Side-chain replacements in a nanobody against a FlgD Ig-like domain-containing protein

The target is a bacterial FlgD Ig-like domain-containing protein.

Target sequence: MKRYAWAVLGLGLRAAGAAVSGAWGQTPPPVVELKQNYPNPFNPATTIPFALSGELFANGHRPRVTLKIYNVLAQLVVVPILQGTGEPLDNLELTCSSPSGCAYSAYWDGNVPRTGEQAASGVYLYQLTVDGRRYTKKMIVMK

Starting nanobody, numbered sequentially rather than by an antibody scheme: DVQLVESGGGLVQPGGSLRLSCAASESISSDDIRAWYRQGPGEQRELVAVIFDDGFTFYADSVKGRFTISRDNAKNMVYLLMSNLRPEDTAVYYCNRSIDGPWGQGTQVTVSS

Structure prediction before any mutation:
Amino acid sequence: MKRYAWAVLGLGLRAAGAAVSGAWGQTPPPVVELKQNYPNPFNPATTIPFALSGELFANGHRPRVTLKIYNVLAQLVVVPILQGTGEPLDNLELTCSSPSGCAYSAYWDGNVPRTGEQAASGVYLYQLTVDGRRYTKKMIVMK
Amino acid sequence: DVQLVESGGGLVQPGGSLRLSCAASESISSDDIRAWYRQGPGEQRELVAVIFDDGFTFYADSVKGRFTISRDNAKNMVYLLMSNLRPEDTAVYYCNRSIDGPWGQGTQVTVSS
Repeated sequence: MKRYAWAVLGLGLRAAGAAVSGAWGQTPPPVVELKQNYPNPFNPATTIPFALSGELFANGHRPRVTLKIYNVLAQLVVVPILQGTGEPLDNLELTCSSPSGCAYSAYWDGNVPRTGEQAASGVYLYQLTVDGRRYTKKMIVMK
Repeated sequence: DVQLVESGGGLVQPGGSLRLSCAASESISSDDIRAWYRQGPGEQRELVAVIFDDGFTFYADSVKGRFTISRDNAKNMVYLLMSNLRPEDTAVYYCNRSIDGPWGQGTQVTVSS
């Protein structure tokens, strides 16, 4: 029986950083962790951190990641970019060379592409989707 | 898979009240929202009310002051108390723990004079 081989493109940039593990006395981190944006409240820009554990990348898997920002009427406002690459987080395949996982950040400059204007003061929702699983938090624009 | 089942809809006269219930098959995560949506005849689905894990609530302008969202996390329940109902509140009401689905069967609310 013939089997299709999966090609793994391993030209990854190593994440730089001195990580200190605080694993003793702590619960294990979740497989996907959507973190609170900072600053929050914000004007005009914010960073949305999230982390993916190494098990999401097992067997050469590349998780597909979407991040969308909505107003409280559940209308799409923007798809922010992945910090470092500038690629929109729209079904974007991510890679990670660390067995423990990787940390990522999305960036939103507060501009609403549909209108060309800065976001109004108020509550917004951001939803991370990783391989179909959804994680949602709120953030506050305060002009 | 968390299953969400809506109930409590019915026929009511204008000015009446109903309480909708949403039963979840397991606990809803702090990373989920708890929300009610509705879809009227020939209309797009719209957000009606949301309650966040920290207790913050938001309501659509059309229902503000008349509807109250609440939750009982120990029972895996979300509620929508609807007061002073109007014919324009006629819709299928859905609960959800996200913004874009998946969607259940919903519960029909009909307000007729």

All structures here are computed, and every effect on binding comes from a calculated interface score rather than a measurement.

The first variant combines Phe56His in CDR2 with Asp100Tyr in CDR3. In the starting nanobody, the initial parent, Phe56 rests against target Val123 and Lys138, while Asp100 hydrogen-bonds to target Gln127 and forms a salt bridge with Arg134. The pair is predicted to diminish binding and is dropped. No reliable binding geometry emerges, perhaps because tyrosine cannot supply the charge that paired with the arginine.

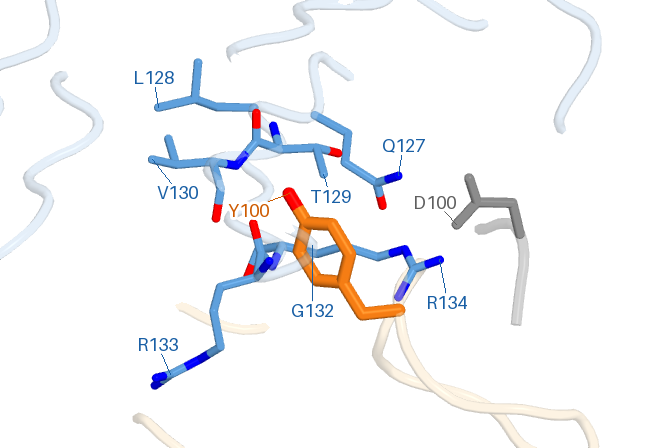
Asp100Tyr overlaid on the parent's pose near target Gln127 and Arg134, with the old side chain gray, the new one orange and target residues blue. Each close-up shows one of several predicted models, with close polar atoms joined by dashes; the discussion ignores those that don't recur across predictions.

Asp100His and Gly101Ser alter adjacent CDR3 residues that both engage target Arg134, the aspartate through its charge and the glycine through a backbone hydrogen bond. This variant is inferior by the score, so the parent stands. Its placement on the target is uncertain. Losing the acid could be responsible, as could restricting a backbone that glycine leaves flexible.

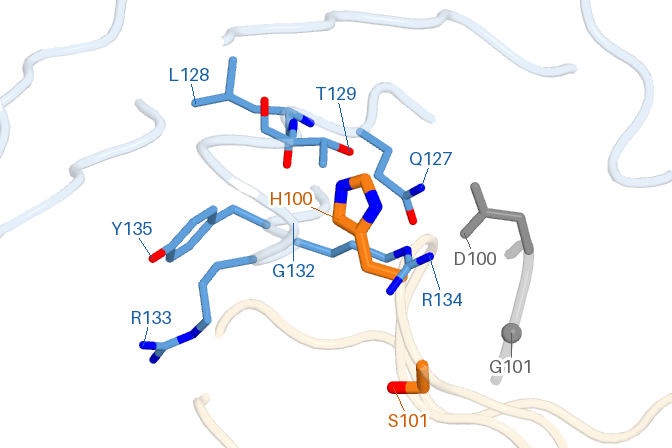
Asp100His and Gly101Ser laid onto the parent's pose, beside target Gln127, Arg134 and Tyr135.

Asp54Asn in CDR2 comes with Gly101Asn in CDR3. The parent's Asp54 forms a salt bridge with target Lys138, and its Gly101 backbone bonds to target Arg134. Together the replacements are predicted to be harmful, and neither is kept. The complex cannot be modelled with confidence. Asparagine preserves the shape of aspartate without its charge, which may weaken the attraction to the lysine.

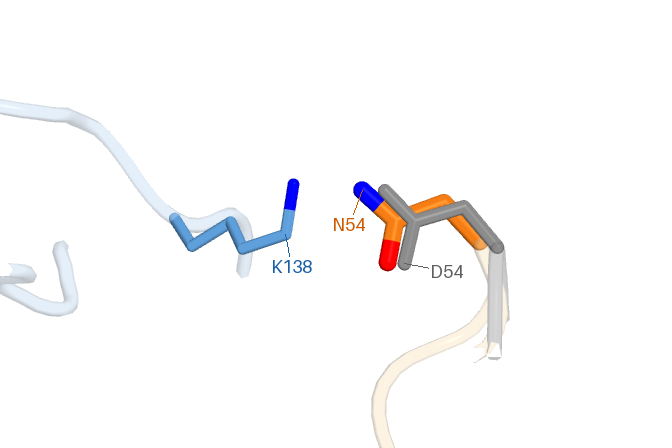
Asp54Asn superimposed on the parent's pose, with target Lys138.

Ser98Gly and Ile99Leu both fall in CDR3. Ser98 lies against target Arg134, while Ile99 nestles among target Tyr70, Ala74, Leu125 and Gln127, its backbone hydrogen-bonded to the glutamine. The combination is predicted to be damaging and is set aside. There is no dependable pose to inspect, so either leucine's different branching or glycine's added freedom might be the cause.

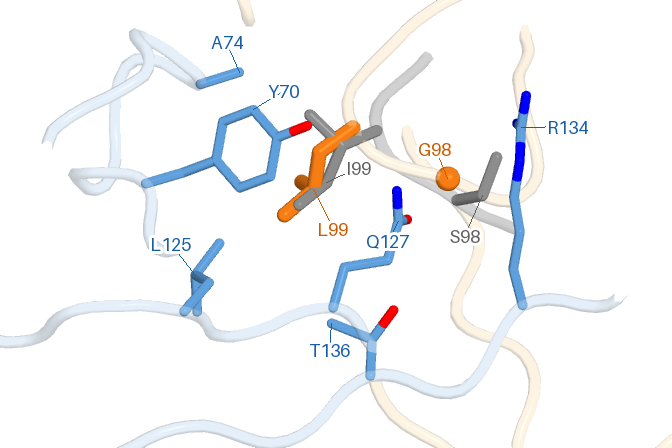
Ser98Gly and Ile99Leu among target Tyr70, Ala74, Leu125, Gln127 and Arg134.

The next variant carries Phe58Leu in CDR2 and Arg97Asp in CDR3. Phe58 touches Val72 and Leu73 in a target loop, whereas Arg97 has no lasting partner. The pair is predicted to boost binding, and this variant becomes the parent. Leu58 now meets target Val123. Binder Asp32 contacts target Thr136 and bonds to its backbone as binder Asp31 lets go of it, and framework Leu47 leaves target Leu73. Asp97 makes no steady contact, but the charge reversal may suit a target surface bearing Arg134, Lys137 and Lys138. Neither replacement can be credited alone.

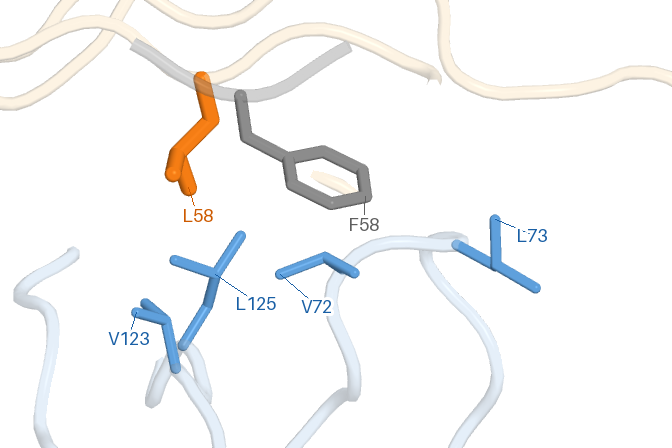
Phe58Leu beside target Val72, Leu73, Val123 and Leu125.

Asp100Pro and Gly101Phe replace the CDR3 acid that links target Gln127 and Arg134, and the glycine whose backbone also holds that arginine. By the score the variant is far inferior, and the parent is retained. No trustworthy complex results. Proline removes the charge and constrains the backbone while phenylalanine adds bulk, any of which could unsettle the loop.

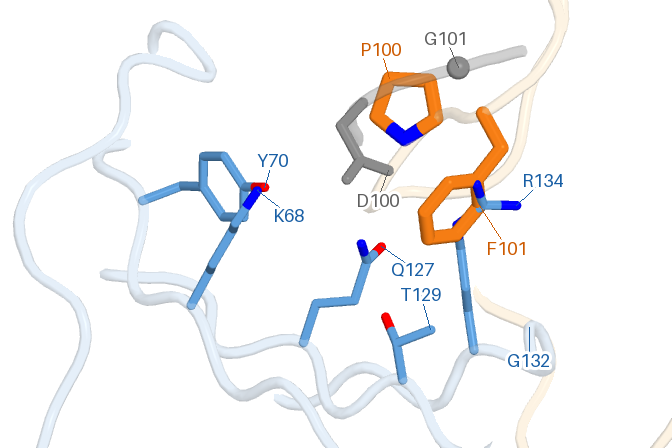
Asp100Pro and Gly101Phe overlaid on the parent's pose near target Tyr70, Gln127 and Arg134.

Ile99Met changes only the CDR3 residue seated among target Tyr70, Ala74, Leu125 and Gln127. It is predicted to be advantageous and is carried forward. Methionine keeps those neighbours and the backbone hydrogen bond to Gln127, but the nanobody shifts. Its Asp31 regains the backbone bond with target Thr136 and forms a salt bridge with Lys137, while its Asp32 releases that threonine. A flexible, unbranched side chain plausibly fills the same site while letting CDR1 settle more favorably.

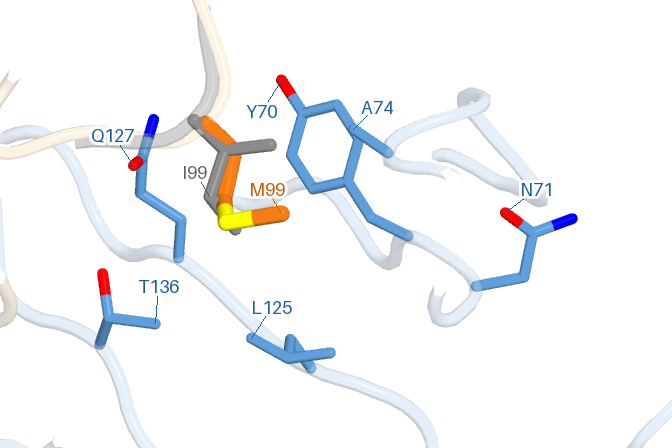
Ile99Met surrounded by target Tyr70, Ala74, Leu125 and Gln127.

In CDR1, Ile33Thr replaces a side chain that leans on Thr136 in a target strand. This replacement is predicted to diminish binding sharply, and isoleucine stays. The variant has no well-defined position on the target. Threonine is branched like isoleucine but smaller and more polar, which suggests that nonpolar bulk matters here.

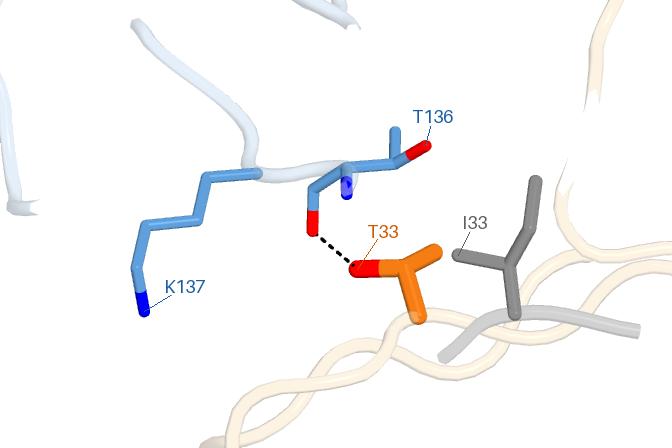
Ile33Thr next to target Thr136 and Lys137.

Phe56Tyr in CDR2 is paired with Ser98Gly in CDR3. In the parent, Phe56 contacts target Lys138 and Ser98 contacts target Arg134. The variant is far superior by the score and takes over as parent. Tyr56 remains against the lysine, and Gly98 only grazes target Gln127 and Arg134, but that arginine gains hydrogen bonds from binder Asn96 and the backbone of binder Asp100. Removing the serine side chain may let the loop close around it, although the tyrosine could contribute too. Ser98Gly also appeared in the unfavorable pairing with Ile99Leu, so any benefit was either outweighed there or depends on context.

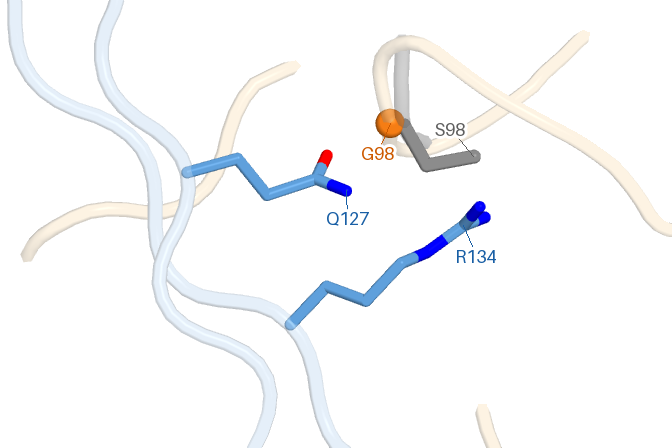
Ser98Gly with target Gln127 and Arg134.

Ser29Ala in CDR1 and Leu58Thr in CDR2 affect peripheral residues: Ser29 has no stable target contact, and Leu58 by now merely brushes target Val72 and Leu125. The pair is predicted to be very harmful and is discarded. No convincing pose is found, and the parent's contacts do not explain so large an effect.

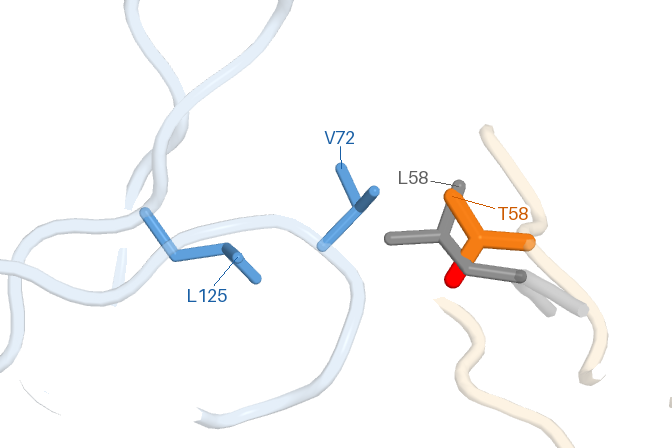
Leu58Thr near target Val72 and Leu125.

Asp31Val in CDR1 accompanies Met99Tyr in CDR3. Asp31 lies against target Tyr135, bonds backbone to backbone with Thr136 and pairs with Lys137; Met99 occupies the site lined by target Tyr70, Ala74, Leu125 and Gln127. The replacements are predicted to diminish binding greatly, leaving the parent unchanged. The new contacts cannot be assigned reliably. Valine cannot make the salt bridge, and tyrosine may be too broad for the methionine's place.

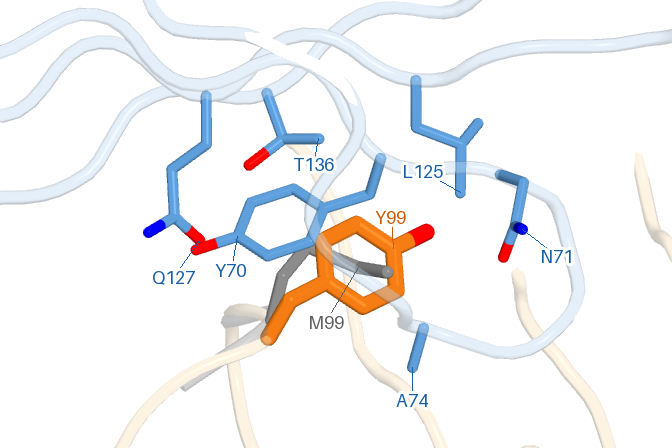
Met99Tyr amid target Tyr70, Ala74, Leu125 and Gln127.

Another variant joins Asp31Tyr in CDR1 to Phe52Tyr in CDR2. Asp31 holds the target strand from Tyr135 to Lys137, and Phe52 presses against target Leu125 and Lys138. This combination is predicted to be severely damaging and is not adopted. Its binding geometry is unresolved. The lost charge at position 31 is one possible cause, and a hydroxyl introduced into a largely nonpolar contact at position 52 is another.

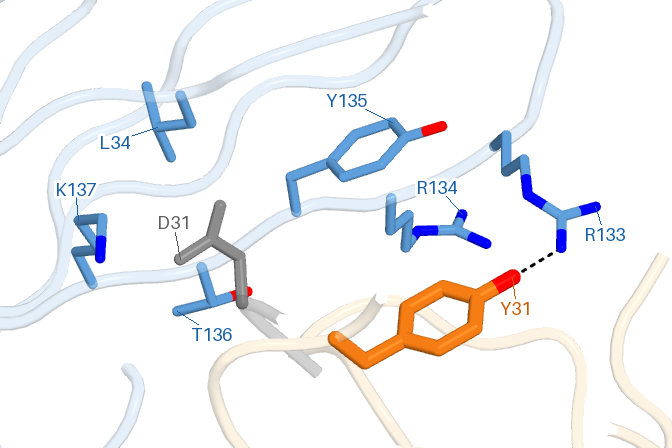
Asp31Tyr alongside target Leu34, Tyr135, Thr136 and Lys137.

Phe52Gln and Asp100Leu replace the CDR2 ring that covers target Leu125 and Lys138 and the CDR3 acid that bonds to target Gln127 and Arg134. The result is far inferior by the score, and both parent residues remain. The nanobody finds no credible placement. Each replacement may mismatch its surroundings, putting an amide on a nonpolar patch or a hydrocarbon among polar partners.

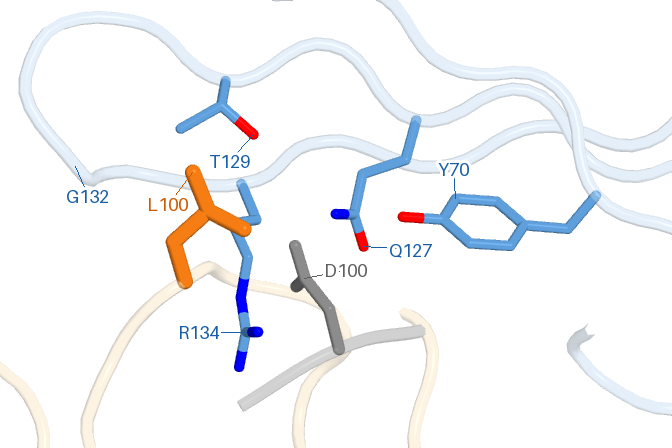
Asp100Leu laid onto the parent's pose near target Tyr70, Gln127 and Arg134.

Tyr56Leu exchanges the CDR2 ring lying along target Lys138 for an aliphatic side chain. It is predicted to be harmful, so tyrosine is kept. Leucine still touches the lysine, so a lost partner does not account for the difference. A broad, flat ring probably covers the lysine's hydrocarbon stem better than a smaller side chain does.

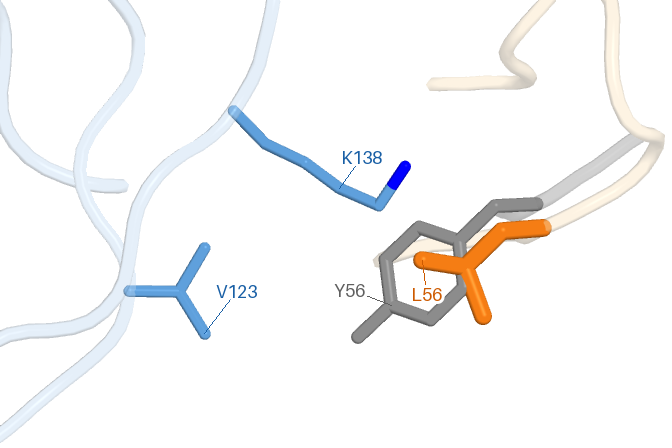
Tyr56Leu beside target Val123 and Lys138.

Ser30Ile in CDR1 is combined with Asp54Ser in CDR2. Ser30 makes no persistent target contact, while Asp54 pairs with target Lys138. The two are predicted to diminish binding markedly and are left behind. No secure pose is obtained. Loss of the salt bridge is the simpler explanation, though an effect of isoleucine on CDR1 cannot be excluded.

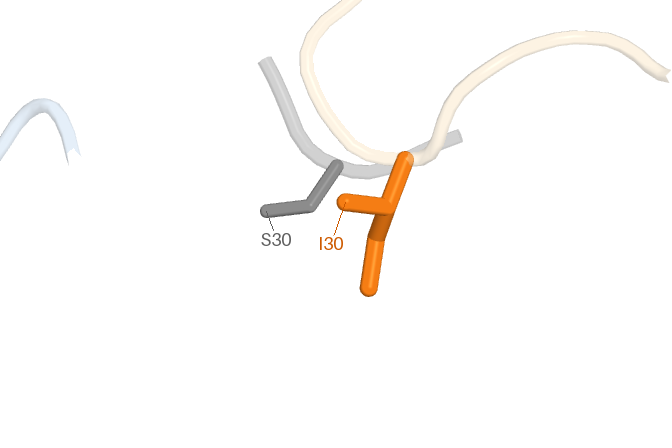
Ser30Ile overlaid on the parent's pose, with no target residue close enough to draw.

Asp54Leu alters the same CDR2 partner of target Lys138 on its own. It is predicted to be highly damaging, and the parent stands. The modelled arrangement is too uncertain to yield contacts. In agreement with the variants containing asparagine or serine here, the result suggests that the negative charge matters.

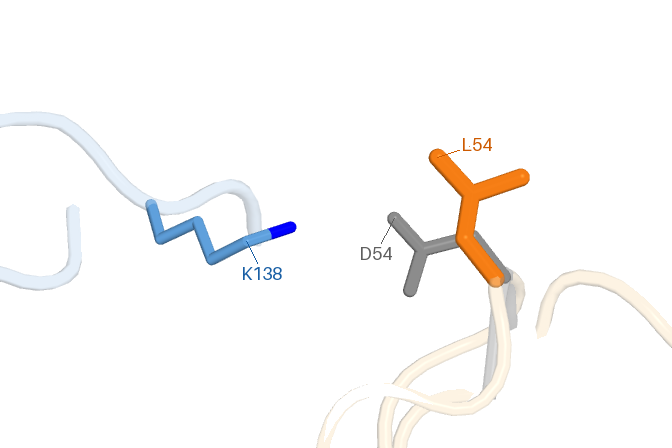
Asp54Leu superimposed on the parent's pose, with target Lys138.

The best design carries Phe56Tyr, Phe58Leu, Arg97Asp, Ser98Gly and Ile99Met. It is far superior to the starting nanobody by the score, and its interface is predicted with confidence.

Final sequence: DVQLVESGGGLVQPGGSLRLSCAASESISSDDIRAWYRQGPGEQRELVAVIFDDGYTLYADSVKGRFTISRDNAKNMVYLLMSNLRPEDTAVYYCNDGMDGPWGQGTQVTVSS

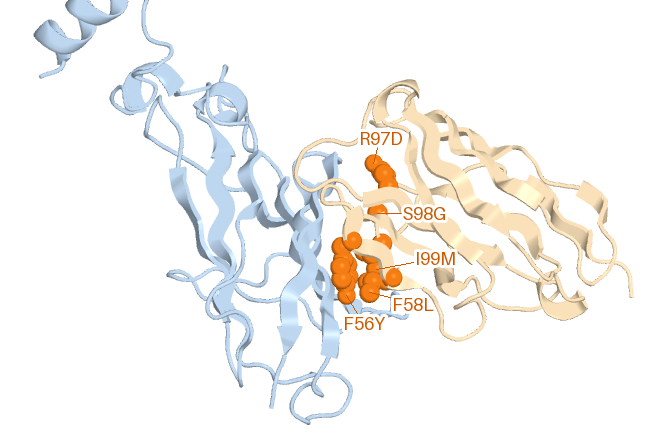
The whole final complex, with the target pale blue, the binder pale orange and side chains that differ from the start as orange spheres.

The predictions favor a binder that meets the target's basic strand with acids. In the final model, binder Asp31 pairs with target Lys137 and bonds to the backbone of Thr136, binder Asp54 pairs with target Lys138, and binder Asp97 and Asp100 both pair with target Arg134. That arginine also takes hydrogen bonds from the binder's Asn96 and the backbones of Asp100 and Gly101, an arrangement that glycines at 98 and 101 may make room for. Among the acids, only Asp54 is tested in isolation.

Nonpolar contacts complete the modelled interface. Methionine is favored over isoleucine at binder position 99, against target Tyr70, Ala74 and Leu125; isoleucine over threonine at 33, against target Thr136; and tyrosine over leucine at 56, along target Lys138. Binder Phe52 covers target Leu125 and Lys138, and framework Leu47 rests on target Leu73 and Ala74. Binder Leu58 is worth retaining despite its slight contact, though it is only ever changed in pairs.

The predictions argue against neutralizing the binder's acids at 31, 54 and 100, adding polarity at 33 or 52, placing a bulky ring at 99, or giving residue 101 a side chain. These cautions are firmest at 33 and 54, where a single replacement is enough to diminish predicted binding greatly.